Designing a nanobody against a bacterial nucleotidyltransferase domain protein

The target was a bacterial protein containing a polymerase beta nucleotidyltransferase domain, and the sequence used may represent just one domain. Its site combined a helical face, where aromatic and acidic side chains mingled, with neighbouring strands and a loop.

Target sequence: MRYRQTVLEREDEFMVKQYAMKALKKLRELLVRNFPEYVDRVILYGSQIDGKSKDYSDYDILVILKKPYDWKLKNEIYDKTWEIDFEYDILTDIRLISDYELETVKGKQSFISDALERGIVL

Starting nanobody: QVQLQESGGGLVQAGGSLRLSCAASGRISDFYDVGWFRQAPGKEREFVAAIKWSDGSTKYVDSVKGRFTISRDNSKNTVYLEMNSLKPEDTAVYYCGAFDPGGATGISAESYDYWGQGTQVTVSS

Structure prediction before any mutation:
Amino acid sequence: MRYRQTVLEREDEFMVKQYAMKALKKLRELLVRNFPEYVDRVILYGSQIDGKSKDYSDYDILVILKKPYDWKLKNEIYDKTWEIDFEYDILTDIRLISDYELETVKGKQSFISDALERGIVL
Amino acid sequence: QVQLQESGGGLVQAGGSLRLSCAASGRISDFYDVGWFRQAPGKEREFVAAIKWSDGSTKYVDSVKGRFTISRDNSKNTVYLEMNSLKPEDTAVYYCGAFDPGGATGISAESYDYWGQGTQVTVSS
């Protein structure tokens, strides 16, 4: 049995419940719409990708930003994630990193490599 | 800079109620949210509930929805956790934590910057 990159990505999406994937894609849409100059990628990572988490309402999300950000932008992004958590009755765990920070020691953290290597880009 | 102190824990029979308080010293209005976590013996500290300071919106772990209510009192710099219909599995040390705007947000204990000492809640059958 053999499959390609595209098939693998679809199987990973099927392992994440359809309801949760809908919520997370809406989160990505909301972030891109409200912060088009900042948001590069929104990535689901962590135990939900591995499909063995007992708590399917807890989703680890990495938001990669095109440029540096301040605390006001960070709080505005967090407000959008709280909207999605409320509307879809899920819990997200949000981490932000800018393209600049990816080149620093912050980009070497294990959750960064986990997200970039094994995450689902939303 | 900010110190958090929990109170209100104790021993209660199943079906009973408790109200926990988290009193903050310092400017709690600078935080994005304040949360309650709990840790049972031999387990990781787990998320219970959080309240966003700016508008009072809340979120809860599924196991406590309909039974627990988080609220705040700005005038007292205090967050409350009203716990009703308590079950033996709610037995834990309850911690309040605060998320600084400079930190990460979420439901992981690692996202919170400041913690209280904890208060024991014991629910007997």

All structures and binding effects described here were computed, not measured. Residues are numbered sequentially along each chain, without an antibody numbering scheme.

At the start, the nanobody's first two binding loops, CDR1 and CDR2, lay mainly against the helical face, while CDR3 reached from there to the strands. Each trial made replacements in the best design so far, called the parent sequence.

1. S57R, P101V and S111D together were predicted to be beneficial. Binder Ser57 had only grazed target Trp82, whereas the longer Arg57 lay against Trp82 and Phe86 and formed a salt bridge with Asp79. Binder Val101 gave up proline's backbone hydrogen bond to target Lys74. Binder Asp111 exchanged a hydrogen bond to target Asp93 for a salt bridge with Arg95, although it sat near Asp93's negative charge. The new charge pairs may have outweighed the losses, but no replacement could be credited alone. All three entered the parent sequence.

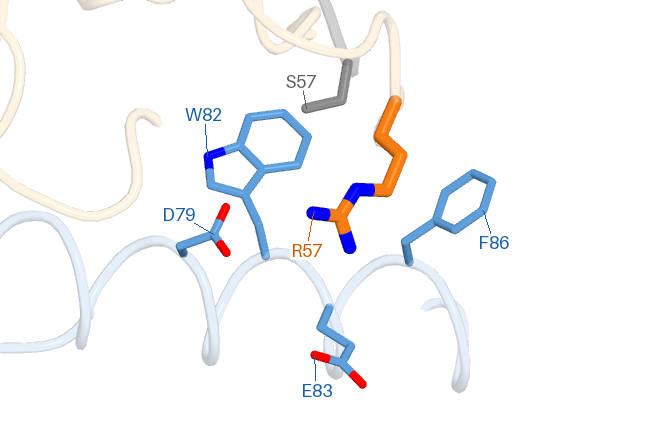
S57R beside target Asp79, Trp82, Glu83 and Phe86, with the old side chain gray, the new one orange and target residues blue. These views use one predicted model apiece and draw its polar contacts as dashes; the discussion ignores those that don't recur across predictions.

2. G102Y was predicted to be deleterious. In CDR3, Gly102 had made only glancing contact with target Lys74 and Asn75, while tyrosine rested against Trp71 and Asn75. More contact did not make a better design, and the contacts did not explain why. Glycine stayed.

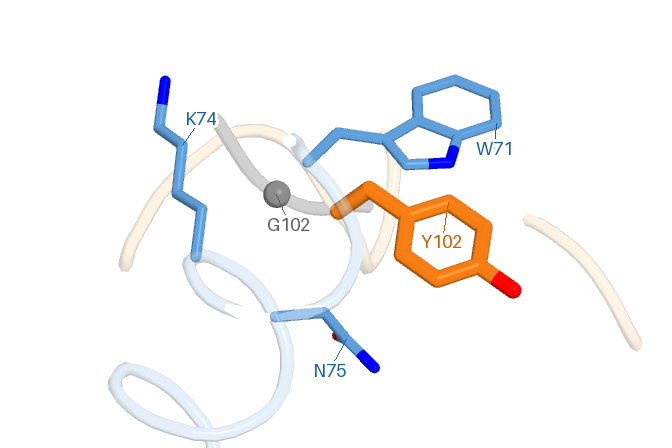
G102Y with target Trp71, Lys74 and Asn75.

3. Combining F31L, K52D and T105N was predicted to be severely damaging, and no reliable bound arrangement emerged. In the parent sequence, Phe31 had no consistent target contact, but Lys52 paired with target Asp79, and Thr105 nestled among target Tyr78, Thr92, Asp93 and Ile94. Turning attraction to Asp79 into repulsion was a plausible cause, as was disturbing the threonine's fit. None of the replacements was kept.

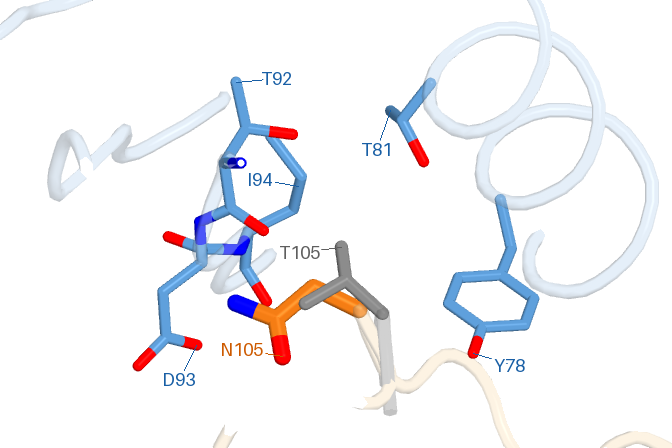
T105N overlaid on the parent's pose, with target Tyr78, Thr81, Thr92, Asp93 and Ile94.

4. For D33P with I107V, the predicted effect was neutral. Binder Pro33 leaned on target Trp82 more fully than aspartate had, while the smaller Val107 kept target Leu91 and Asp93 but no longer reached Asp58 or Thr92. Elsewhere, the CDR3 backbone gained hydrogen bonds and binder Arg57 lost its salt bridge. Gains and losses may have cancelled, and the parent sequence stood.

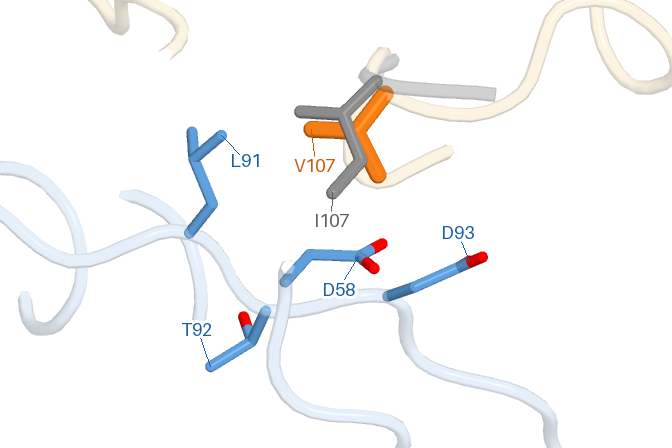
I107V beside target Asp58, Leu91, Thr92 and Asp93.

5. R57E alone was predicted to be strongly deleterious. Binder Arg57 had paired with target Asp79 and covered Trp82 and Phe86; with glutamate there, the nanobody could not be placed with confidence. The likely reason was repulsion from a helical face already carrying Asp79, Glu83 and Asp85. Arginine was retained.

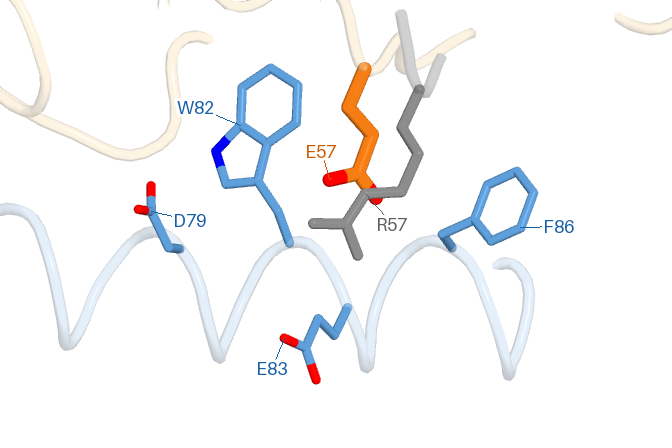
R57E with target Asp79, Trp82, Glu83 and Phe86.

6. D33N was predicted to be advantageous. Binder Asp33 had scarcely reached target Trp82, whereas asparagine settled against it. Next door, binder Tyr32 recovered contacts lost in the first trial, packing against target Asn75 and Tyr78 and hydrogen bonding to the Asp79 backbone. Asparagine is close to aspartate in size, so removing a negative charge near the acidic helix was probably what helped. The gain came even though binder Arg57 lost its salt bridge, and Asn33 was carried forward.

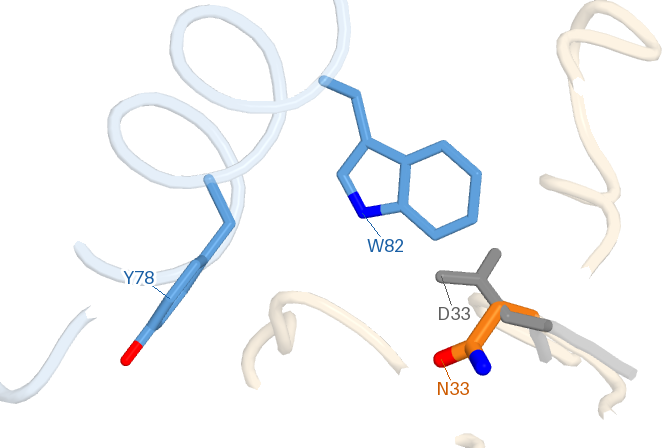
D33N next to target Tyr78 and Trp82.

7. I28L and I107V were predicted to be tolerated, with no clear gain. Neither side chain at binder position 28 engaged the target steadily, and Val107 touched target Leu91 and Asp93 just as isoleucine had. Binder Glu110 picked up a salt bridge with target Arg95, but these conservative replacements otherwise changed little and were not adopted.

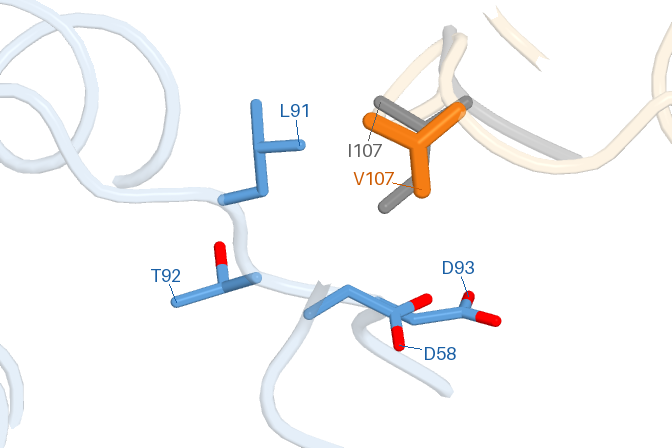
I107V among target Asp58, Leu91, Thr92 and Asp93.

8. Pairing F99K with I107V was predicted to be beneficial, and both joined the parent sequence. Binder Phe99 had by then no steady target contact, and Lys99 merely sat near the similarly charged target Lys74, which did not explain the gain. Binder Val107 kept isoleucine's partners. Along CDR3, however, Thr105 gained a hydrogen bond to the target's Thr92 backbone, Ser108 one to target Asp93, and Glu110 a salt bridge with target Arg95. Since I107V had appeared in neutral variants, lysine may have helped the loop settle, though it was never tested alone.

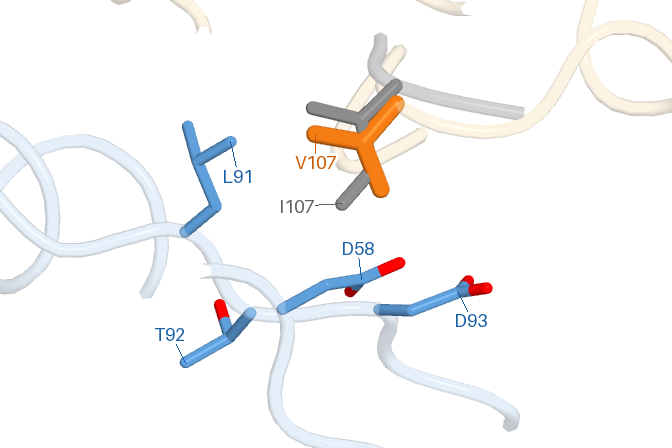
I107V facing target Asp58, Leu91, Thr92 and Asp93.

9. K52W plus T105Y was predicted to be highly damaging, leaving no trustworthy model of the complex. Tryptophan could not reproduce the salt bridge from binder Lys52 to target Asp79, and tyrosine probably fitted poorly where the compact binder Thr105 had met the target strand. Either could have been responsible, and both were discarded.

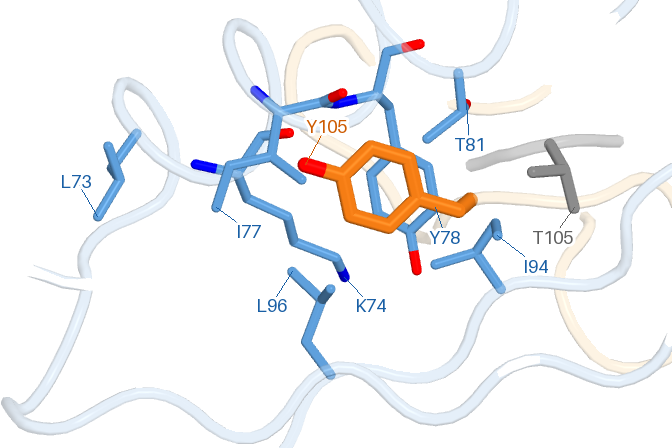
T105Y overlaid on the parent's pose, with target Leu73, Lys74, Ile77, Tyr78, Thr81, Ile94 and Leu96.

10. T58M with G102F came out neutral in the prediction. Binder Met58 lay against target Phe86, which threonine had only brushed. Binder Phe102 lost glycine's backbone hydrogen bond to target Asn75 and packed against Trp71, while binder Val101 made the opposite exchange. The neighbours had effectively traded jobs, perhaps explaining the lack of change. The parent sequence was kept.

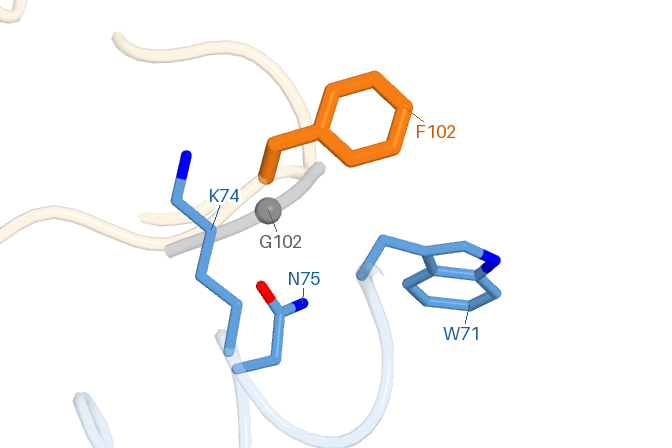
G102F with target Trp71, Lys74 and Asn75.

11. N33I and V107F were predicted to be strongly deleterious. Binder Ile33 still touched target Trp82, and Phe107 added target Thr92 to valine's partners. However, binder Tyr32 lost its packing against target Asn75 and Tyr78 and its hydrogen bond to the Tyr78 backbone, while binder Asp62 came near the like-charged target Asp55. The bulkier pair may have shifted the nanobody on the site, and it was dropped.

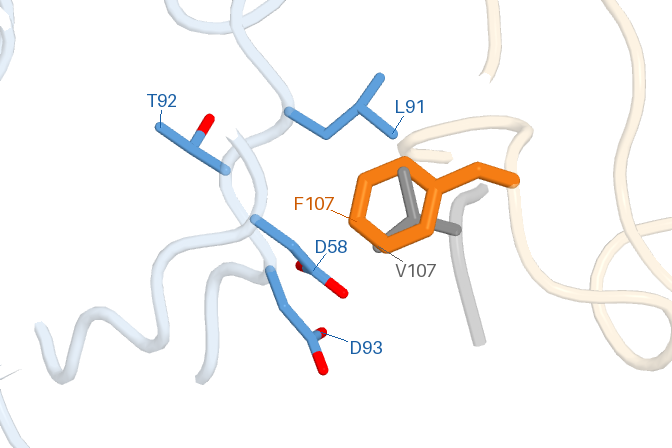
V107F beside target Asp58, Leu91, Thr92 and Asp93.

12. The prediction for Y32S, I51G and G102P was severely damaging. Binder Tyr32 had engaged target Asn75, Tyr78, Asp79 and Trp82, and serine held none of them. Binder Pro102 touched target Asn75 but lost the backbone hydrogen bond, while binder position 51 remained marginal to the interface. Removing the tyrosine was a likely cause, although glycine and proline can also alter loop shape. The parent sequence was unchanged.

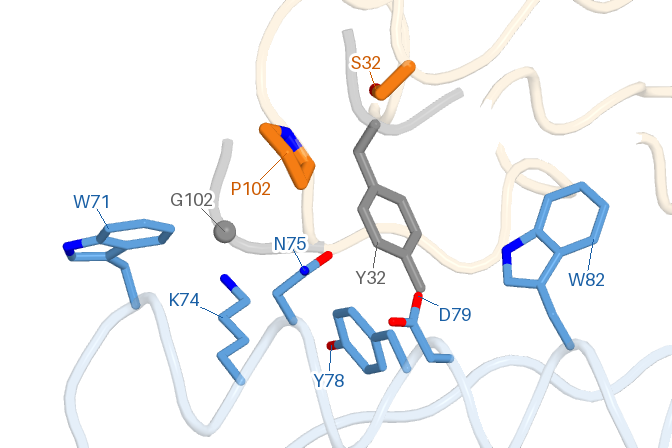
Y32S and G102P with target Trp71, Lys74, Asn75, Tyr78, Asp79 and Trp82.

13. Together, Y32T, R57Y and G102Y were predicted to be highly deleterious. Binder Tyr57 preserved arginine's contacts with target Trp82, Glu83 and Phe86, and binder Tyr102 traded a backbone hydrogen bond to target Asn75 for contact with Trp71. Binder Thr32, like serine before it, made no lasting contact. This again suggested a need for tyrosine's reach at position 32, without isolating it. Nothing was carried forward.

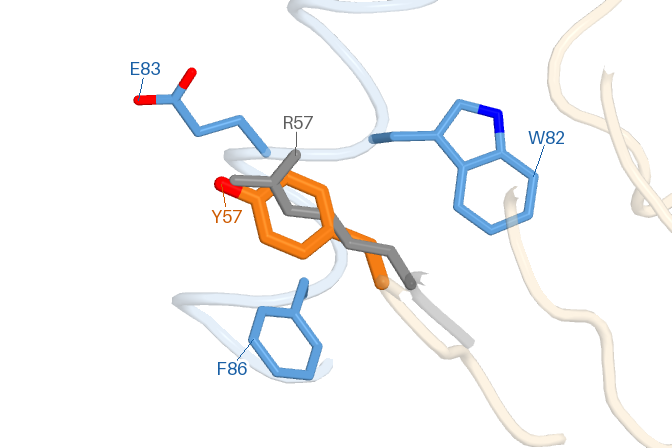
R57Y against target Trp82, Glu83 and Phe86.

14. G102S, G103M and S108E were predicted to be very damaging, and the binding arrangement became uncertain. Both binder glycines had made backbone hydrogen bonds to target Asn75, and binder Ser108 had bonded to target Asp93 and Arg95. Added side chains might have hindered the loop's close approach, or glutamate might have been repelled by Asp93. The set was rejected.

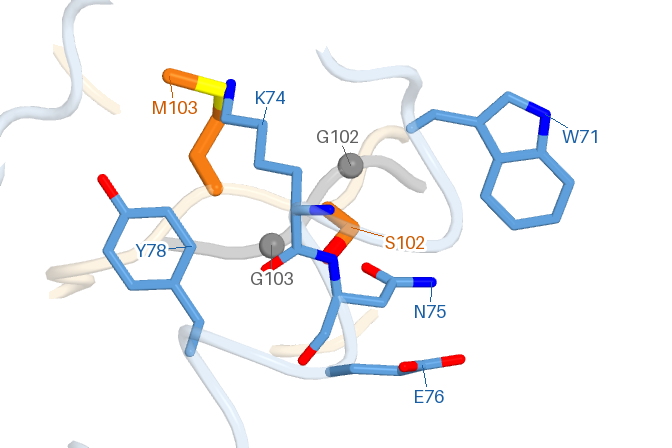
G102S and G103M overlaid on the parent's pose, with target Trp71, Lys74, Asn75, Glu76 and Tyr78.

15. R57Y with T105Y was predicted to be strongly deleterious. Binder Tyr57 again kept arginine's partners, but Tyr105 retained only target Tyr78, losing Thr92, Asp93 and Ile94. Binder Gly102 and Gly103 also lost their hydrogen bonds to target Asn75. The large ring probably displaced CDR3, though losing the positive charge at binder position 57 may have contributed. Neither replacement was kept.

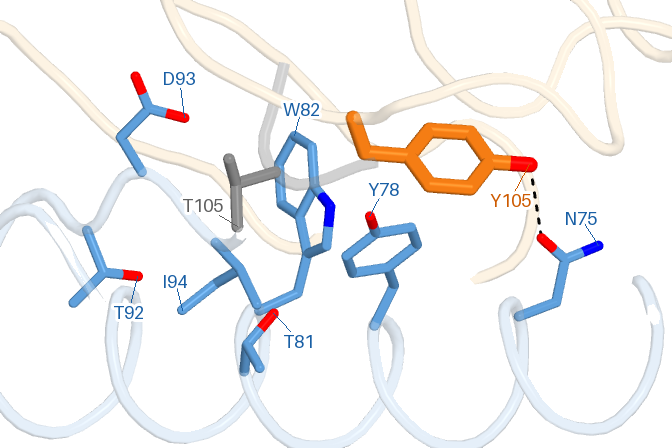
T105Y with target Asn75, Tyr78, Thr81, Trp82, Thr92, Asp93 and Ile94.

The best design overall came from trial 8 and carried D33N, S57R, F99K, P101V, I107V and S111D. It was predicted to be far better than the starting nanobody, with a confidently modelled interface.

Final sequence: QVQLQESGGGLVQAGGSLRLSCAASGRISDFYNVGWFRQAPGKEREFVAAIKWSDGRTKYVDSVKGRFTISRDNSKNTVYLEMNSLKPEDTAVYYCGAKDVGGATGVSAEDYDYWGQGTQVTVSS

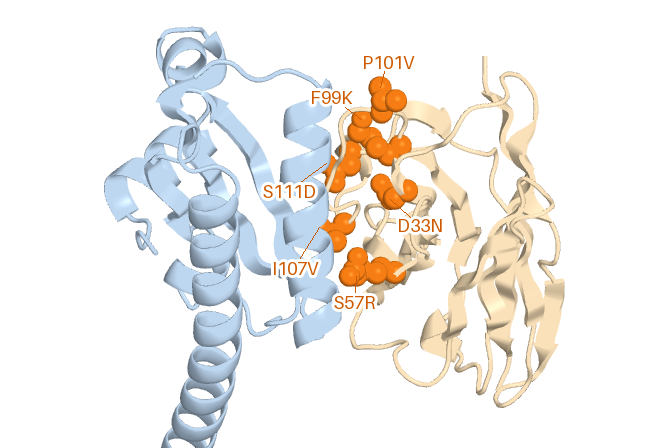
The final complex, with the target pale blue, the binder pale orange and side chains that differ from the start as orange spheres.

On the helical face, the predictions favored a binder that surrounded target Trp82 and complemented the nearby acids. That meant tyrosine at binder position 32, for both packing and hydrogen bonds, and uncharged asparagine at 33. It also meant long, positive side chains: binder Lys52 paired with target Asp79, binder Lys59 with target Asp85, and binder Arg57 lay across target Trp82, Glu83 and Phe86. Framework Phe47 and Lys65 met target Leu91 and Asp89, although, like Lys59, they were never varied.

In CDR3, the favored design kept compact residues at the contact points: Gly102 and Gly103 beside target Asn75, Thr105 between helix and strand, Val107 on target Leu91, and Ser108 at target Asp93. Its acidic Glu110 and Asp111 had a positive partner in target Arg95, while the role of binder Lys99 remained unclear.

The predictions argued most directly against negative charge at binder positions 33 and 57. An aromatic ring at 102 added contact but appeared only in neutral or worse designs. Less certainly, because the replacements came in groups, they favored avoiding a small residue at 32, the loss of lysine at 52, and bulky side chains at 103, 105 or 107.